User: A lone tyrosine among glutamates marks this site on a PTS EIIA type-4 domain-containing protein from Bacilli. What does an antibody Fv need to fit it?

Target: MIAILVGSHGNYAKEALKSAEMVIGEQKNTAYFTLTEMMDLSMTIEAAEVAYQSLDKETGTLILTDIVGGTPTNVATVLKKKGKNISLLAGFNMPLLLEALLNREQELEELVVYLKELFEGTLTEII

Starting Fv: VH: QVQLQQSGAELVKPGASVKISCKASGVTVTSLQANWVKQRPGKGLEWIGQIFFFLGITNYNGKFKGKATLTADKSSSTAYMQLSSLSSEDSAVYFCARKLLEEGEGAMYYWGQGTSVTVSS VL: DIQMTQTTSSLSASLGDRVTISCRASQDIRNYFNWYQQKPDGTVKLLIYYAKKLHSGVPSRFSGSGSGTDYSLTISNLEQEDIATYFCQQTLSSPRTFGGGTKLEIK

Predicted starting complex, target first:
Amino acid sequence: MIAILVGSHGNYAKEALKSAEMVIGEQKNTAYFTLTEMMDLSMTIEAAEVAYQSLDKETGTLILTDIVGGTPTNVATVLKKKGKNISLLAGFNMPLLLEALLNREQELEELVVYLKELFEGTLTEII
Amino acid sequence: QVQLQQSGAELVKPGASVKISCKASGVTVTSLQANWVKQRPGKGLEWIGQIFFFLGITNYNGKFKGKATLTADKSSSTAYMQLSSLSSEDSAVYFCARKLLEEGEGAMYYWGQGTSVTVSS
Amino acid sequence: DIQMTQTTSSLSASLGDRVTISCRASQDIRNYFNWYQQKPDGTVKLLIYYAKKLHSGVPSRFSGSGSGTDYSLTISNLEQEDIATYFCQQTLSSPRTFGGGTKLEIK
Repeated sequence: MIAILVGSHGNYAKEALKSAEMVIGEQKNTAYFTLTEMMDLSMTIEAAEVAYQSLDKETGTLILTDIVGGTPTNVATVLKKKGKNISLLAGFNMPLLLEALLNREQELEELVVYLKELFEGTLTEII
Repeated sequence: QVQLQQSGAELVKPGASVKISCKASGVTVTSLQANWVKQRPGKGLEWIGQIFFFLGITNYNGKFKGKATLTADKSSSTAYMQLSSLSSEDSAVYFCARKLLEEGEGAMYYWGQGTSVTVSS
Repeated sequence: DIQMTQTTSSLSASLGDRVTISCRASQDIRNYFNWYQQKPDGTVKLLIYYAKKLHSGVPSRFSGSGSGTDYSLTISNLEQEDIATYFCQQTLSSPRTFGGGTKLEIK
């Protein structure tokens, strides 16, 4: 199944994965990395590398990060350039994370298309 | 072998509603999403909207908001589209087009046979 | 809305020919782009997804190319069964608009 690596400023990635598991149960082949106030770029790269290496990468890796242009996204970009079969999406929300976790039997590129199509419908005004 | 079966042709009066179904069948089929497409005679294809089966998330072409309502039943692997307040401009063939997950094969994309809707004056 | 334009509405070619069908988007769609085939009996199937990826079961004589705003479908070694109308579609954003179609005929 596709590996999912989540990166963020602070605990957002960690807590997003915990919250997703509350809704859909325990999820295998997932990891996170965090940029804390005490970390520089080099420390964040090392943390992300450790998380990435803990994953089963046979069917590819999807990296989700919080903000385009942020340090977690820059770190994920380094991983994508060095690794194989890695896709990177910046700016995820809970519905997107849930759907990513539930649909990992697709080819990685098909999962990316699926999630991008989904994203527009994830914010709904309740009338 | 995966097959998408749409409900049969509809002849309806102006102002009425119609509900079209699209059922997937085959060995070990999981529905991921369904799209609906309109084709008027002699016209091209027009995207109506899509529904994602797991969370029921929908996206609509703004042109069809209020006209089309998409729903899905995960247990029966069936997608539905309801068209309301029908007029002659709604006379068309309506296709469902679906992404399905087959065990051991990944996601595959299929089209139904189309459902003809005729709105008589 | 992103406009998808197929300027050629009808195309005639001989069996065995190499045929190219073009499609232009009104803005960069970053390969979120598909090709579909509609046979004369009205049946529709996916040929190419993500601009260049061949869908399962589609003959290798079909190929997709292009990027940005300009995309093409190439059919090499044209066969009788390739008589159809070909539609492009962008999937970058809502609405997921189609091109007007290109009807391919064998002369």

Reply: That tyrosine, Y114, lies on a largely helical surface. All structures and outcomes here are a model's predictions, plausible but never measured. Numbering is sequential along each chain; binder residues carry VH or VL, and the rest are the target's.

User: The first round is VH N59Y, in CDR-H2. What happens?

Reply: Predicted affinity decreases sharply. The asparagine hydrogen-bonds to the backbone of E117 and G121 and rests against E120. Tyrosine is probably too long to reproduce those bonds, and the variant cannot be placed reliably.

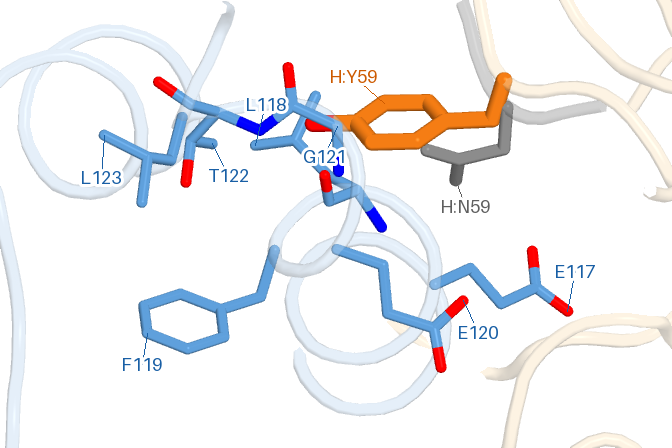
VH N59Y overlaid on the earlier pose near E117, E120 and G121, with the old side chain gray, the new orange and target residues blue. In every panel, a dashed line is a polar contact in that particular model; the description keeps to bonds found in a majority of the models.

User: And VH F52Y, in the same loop?

Reply: The modelled interaction gets much weaker. Phenylalanine nestles against Y114, E117 and L118. An added hydroxyl may be costly to bury there, though the variant's position is uncertain.

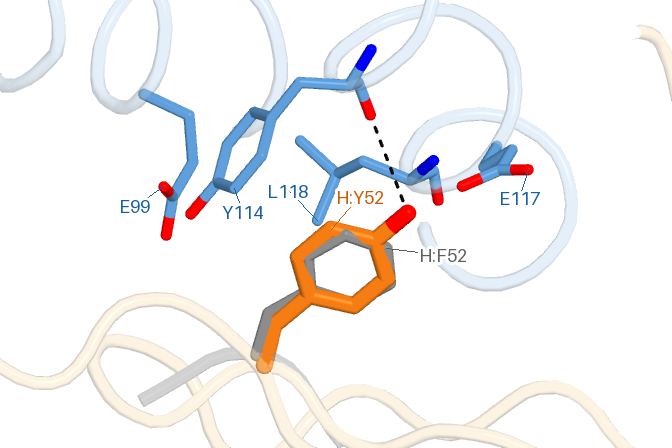
VH F52Y beside Y114, E117 and L118.

User: What about nearby VH L55G?

Reply: It is predicted to be very harmful. Leucine covers P95 and E99, whereas glycine yields no dependable complex. Losing the side chain presumably removes packing and loosens the loop.

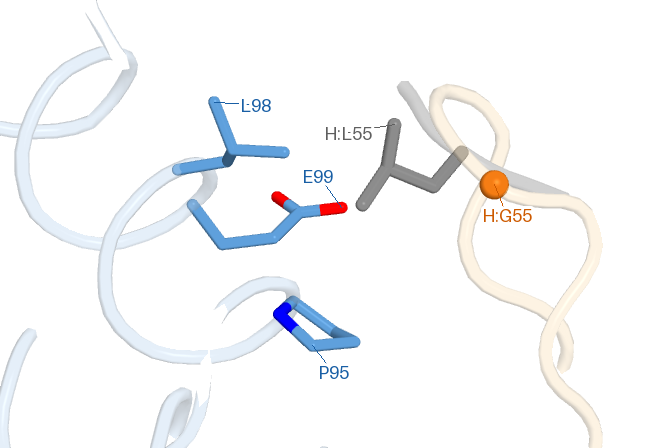
VH L55G with P95, L98 and E99.

User: How does VH L101I + VL R30E fare?

Reply: Expect a far weaker binder, with no clear docking geometry. The CDR-H3 leucine lies against E105, and the CDR-L1 arginine sits near the similarly charged K116. Reversing that charge looks sensible, but its effect cannot be separated from isoleucine's different branching.

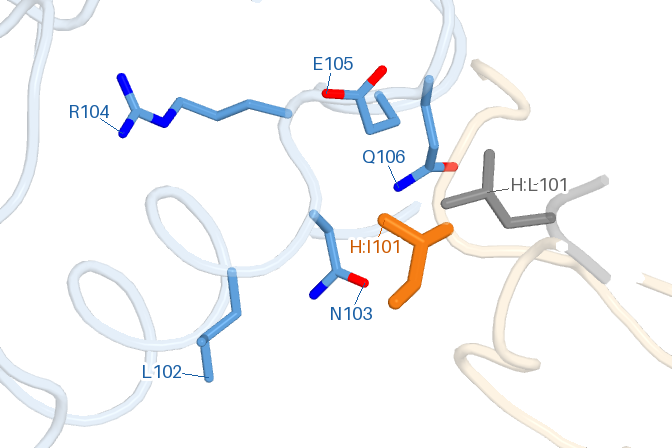
VH L101I overlaid on the earlier pose near N103, E105 and Q106.

User: And VH F52G + VH F54M?

Reply: The pair is computed to be highly unfavorable. It removes the ring against Y114, E117 and L118 and the ring against E99 and L102. No trustworthy arrangement emerges; lost aromatic packing at either position could be responsible.

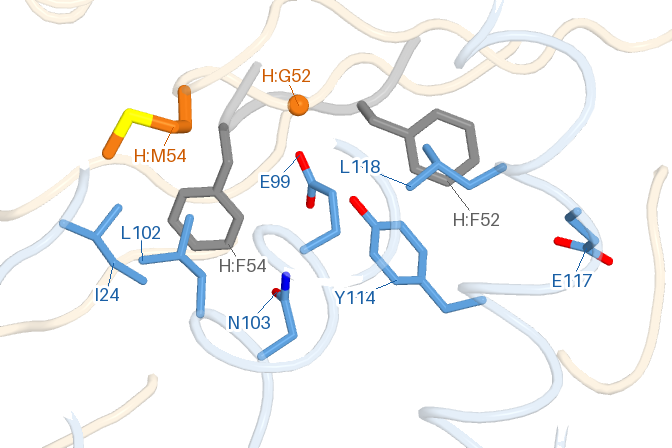
VH F52G + VH F54M with E99, L102, Y114 and L118.

User: What does VH N59L do?

Reply: Predicted affinity drops steeply, and the placement is unresolved. Leucine is close to asparagine in size, but its side chain cannot hydrogen-bond to E117 or G121. Together with the tyrosine result, this suggests that a compact polar group matters here.

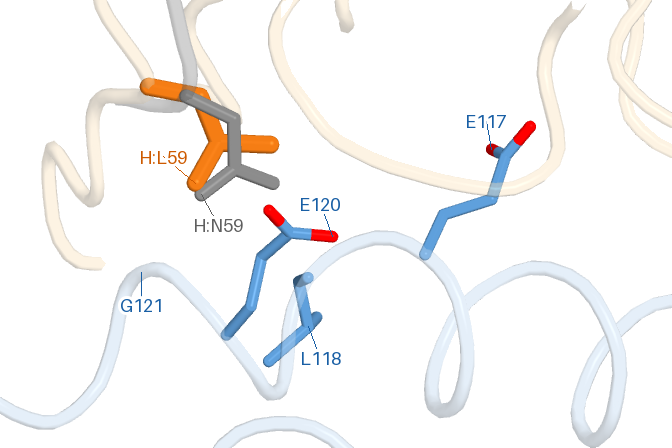
VH N59L near E117, E120 and G121.

User: What about VH G106L, in CDR-H3?

Reply: Predicted affinity increases, and this becomes the baseline. Glycine only grazes E105, while leucine settles against E105 and Q106, plausibly using the nonpolar stems of those polar side chains. Elsewhere, VH L32 gains contact with N103, VH Q50 with E117 and VH K99 with Q106, although hydrogen bonds from VL Y49 to E110 and VL R96 to the E117 backbone disappear.

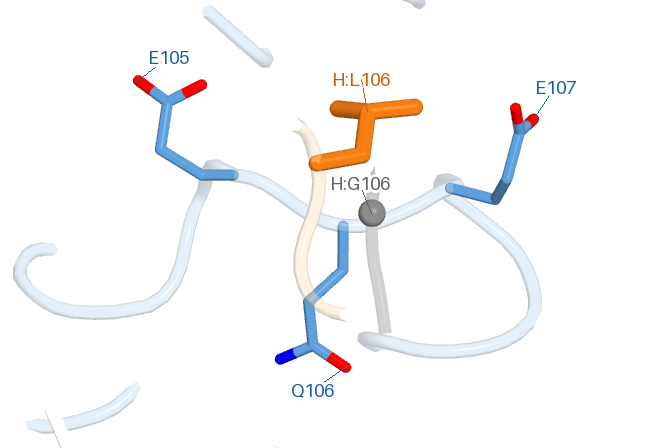
VH G106L beside E105, Q106 and E107.

User: On that baseline, what about VH Y109H?

Reply: The modelled interaction weakens greatly. This CDR-H3 tyrosine has no persistent target contact. Histidine adds a hydrogen bond to E110, but VH L32 and VH K99 lose their packing against Q106. The tyrosine may support the loop's shape.

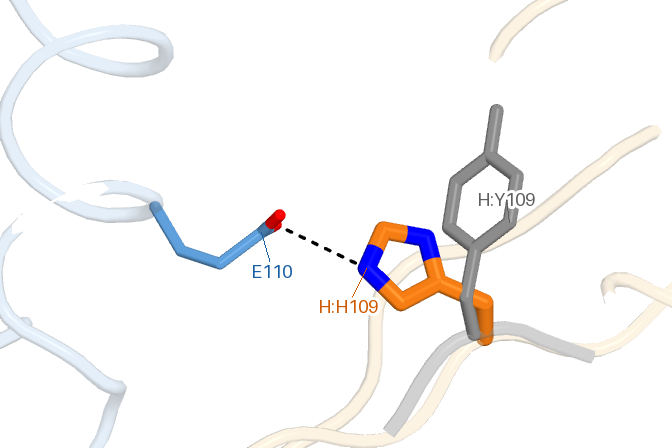
VH Y109H with E110.

User: And VH A107P, in the same loop?

Reply: It is predicted to be severely harmful. Alanine forms a backbone-to-backbone hydrogen bond with E105. Proline lacks an amide hydrogen and restricts the backbone, either of which might explain why the variant finds no convincing fit.

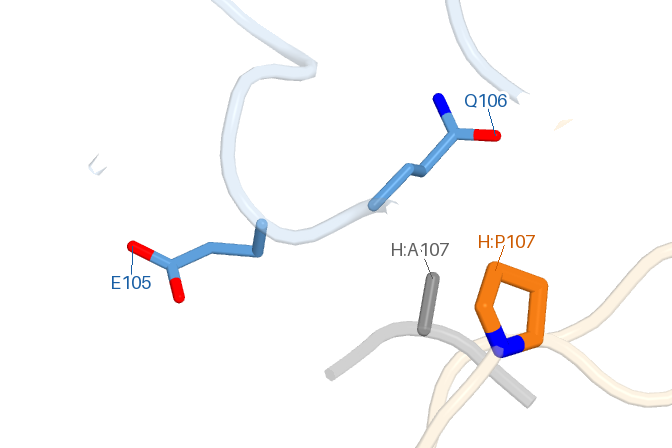
VH A107P near E105 and Q106.

User: What does VL T91L do, in CDR-L3?

Reply: This change is computed to be favorable and is kept. Threonine merely brushes V113 and E117. Leucine packs against V113, probably because its longer, nonpolar side chain suits the valine.

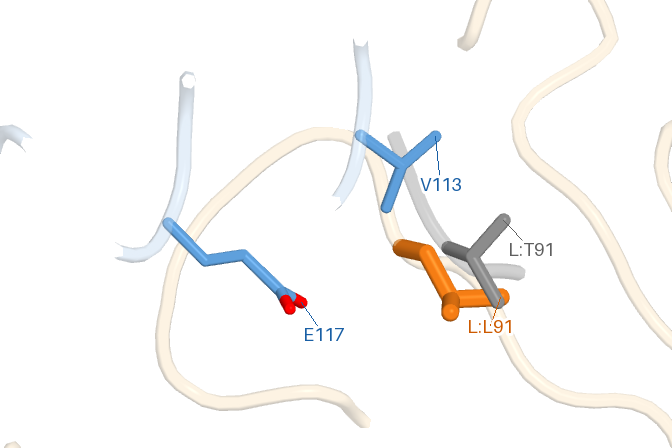
VL T91L with V113 and E117.

User: How about VH L32F + VH L101A?

Reply: The result is expected to be a much weaker binder. In CDR-H1, phenylalanine keeps leucine's contacts with N103 and Q106 but trades a backbone hydrogen bond to Y114 for packing. Alanine scarcely reaches E105, which leucine covered, and VH K99 loses its packing against Q106. Either added bulk or lost coverage could be the cause.

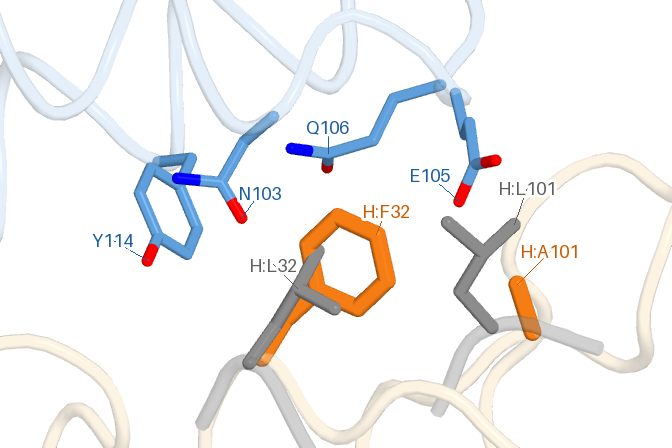
VH L32F + VH L101A with N103, E105, Q106 and Y114.

User: And VL H55Q, in CDR-L2?

Reply: Predicted affinity decreases. Neither residue touches the target consistently, so the contacts do not explain this.

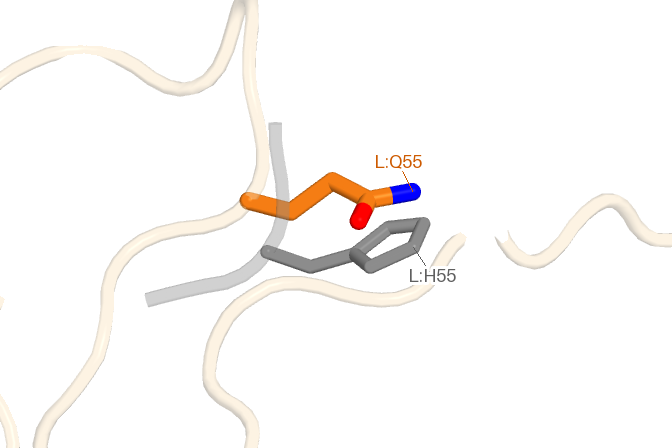
VL H55Q, with no target residue close enough to draw.

User: What about VH L32A alone?

Reply: The modelled interaction gets weaker. Alanine keeps the backbone hydrogen bond to Y114 and packs there, but gives up N103 and Q106. VH L101 shifts from E105 to N103, VH L106 loses E105, and VH F54 gains L98. Leucine's reach seems to help organize the neighboring contacts.

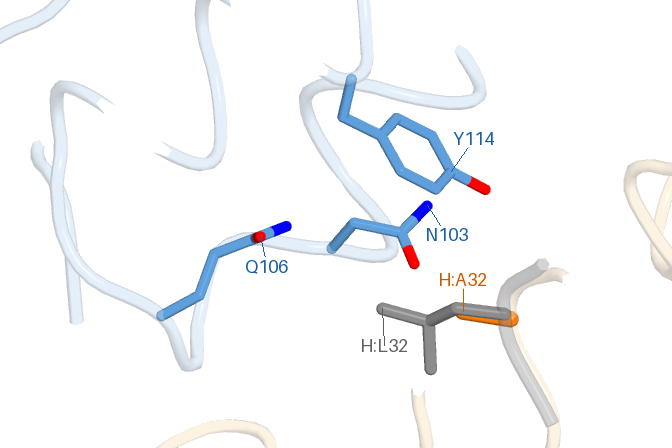
VH L32A beside N103, Q106 and Y114.

User: How does VL S94A + VL R96S fare?

Reply: This CDR-L3 pair is predicted to be harmful. Alanine, like serine, only skims E120, while replacing arginine removes a salt bridge to E117. VH Q50 also loses its packing against E117. The missing bridge is a plausible cause, though this round does not isolate it.

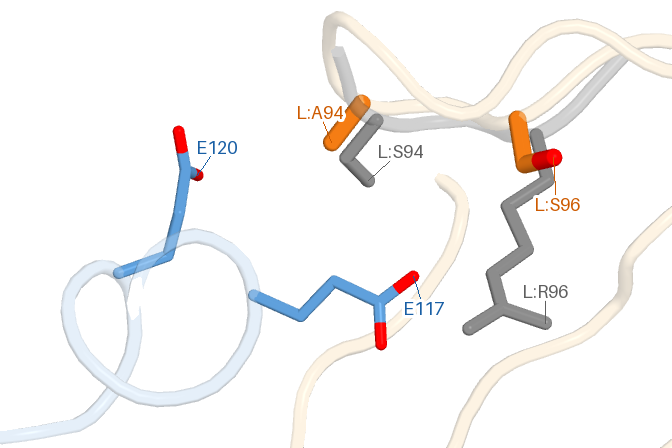
VL S94A + VL R96S with E117 and E120.

User: And VH L32Q + VL L91T?

Reply: It is computed to be unfavorable. Glutamine loses N103, Q106 and the backbone hydrogen bond, hardly meeting Y114, while threonine undoes the packing gained against V113. VL R96 gains packing against E117, but VH K99, VH L106 and VL Y49 lose theirs against Q106, E105 and E107, respectively. The reversal probably contributes, given the earlier VL T91L result; glutamine's share is unclear.

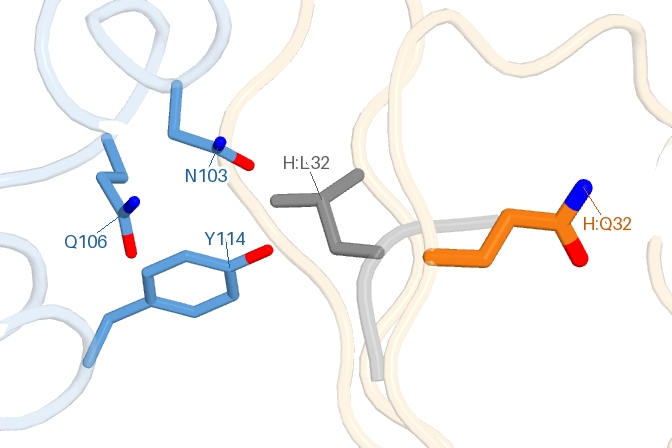
VH L32Q near N103, Q106 and Y114.

User: What about VL L92E + VL S94L?

Reply: The modelled interaction gets stronger, and both CDR-L3 changes join the baseline. Glutamate turns a glancing contact with K116 into a salt bridge. Leucine lies along E117 and E120, where serine only skimmed E120. Charge pairing and fuller packing may both help, but neither is tested alone. VL Y32 also gains contact with V112.

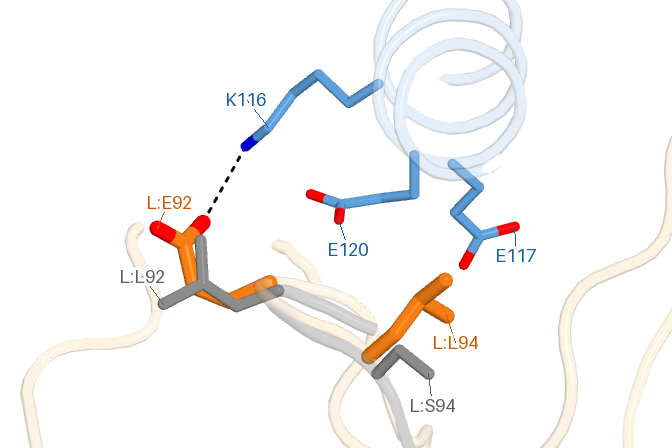
VL L92E + VL S94L with K116, E117 and E120.

User: Which design comes out best overall?

Reply: The one carrying VH G106L + VL T91L + VL L92E + VL S94L. It is expected to be a much stronger binder than the start, and its interface is modelled with confidence.

Its sequence: VH: QVQLQQSGAELVKPGASVKISCKASGVTVTSLQANWVKQRPGKGLEWIGQIFFFLGITNYNGKFKGKATLTADKSSSTAYMQLSSLSSEDSAVYFCARKLLEEGELAMYYWGQGTSVTVSS VL: DIQMTQTTSSLSASLGDRVTISCRASQDIRNYFNWYQQKPDGTVKLLIYYAKKLHSGVPSRFSGSGSGTDYSLTISNLEQEDIATYFCQQLESLPRTFGGGTKLEIK

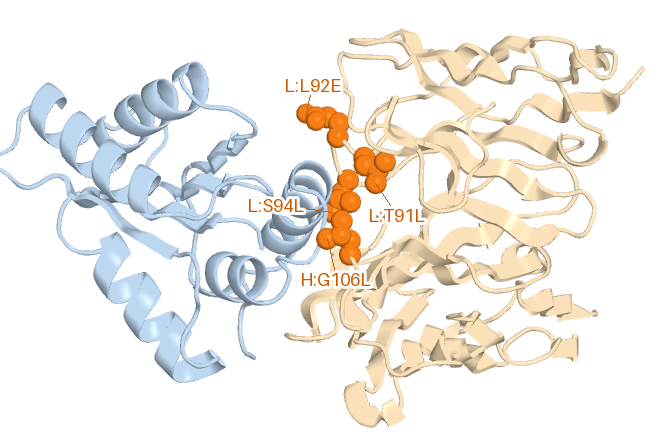
The whole final complex, with the target pale blue, the binder pale orange and side chains that differ from the start as orange spheres.

User: So what does this target want from a binder?

Reply: The predictions favor nonpolar packing around precisely placed polar groups. In CDR-H2, that means VH F52 against Y114 and L118, VH F54 against I24, E99 and L102, VH L55 over P95, and the small amide of VH N59 bonding to the target's backbone.

They also favor leucine's reach, even over polar residues: VH L32, VH L101 and VH L106 around N103, E105 and Q106, VL L91 against V113, and VL L94 along E117 and E120. Opposite charges complete the modelled interface, with VL R96 at E117, VL E92 at K116, VL K53 at E109 and VH K99 at E110.

They disfavor stripping CDR-H2 of its nonpolar side chains, adding a hydroxyl to VH F52, making VH N59 bulky or nonpolar, shortening VH L32, or replacing VH A107 with proline. They also favor keeping VH Y109 and VL H55, although neither has a lasting contact with the target.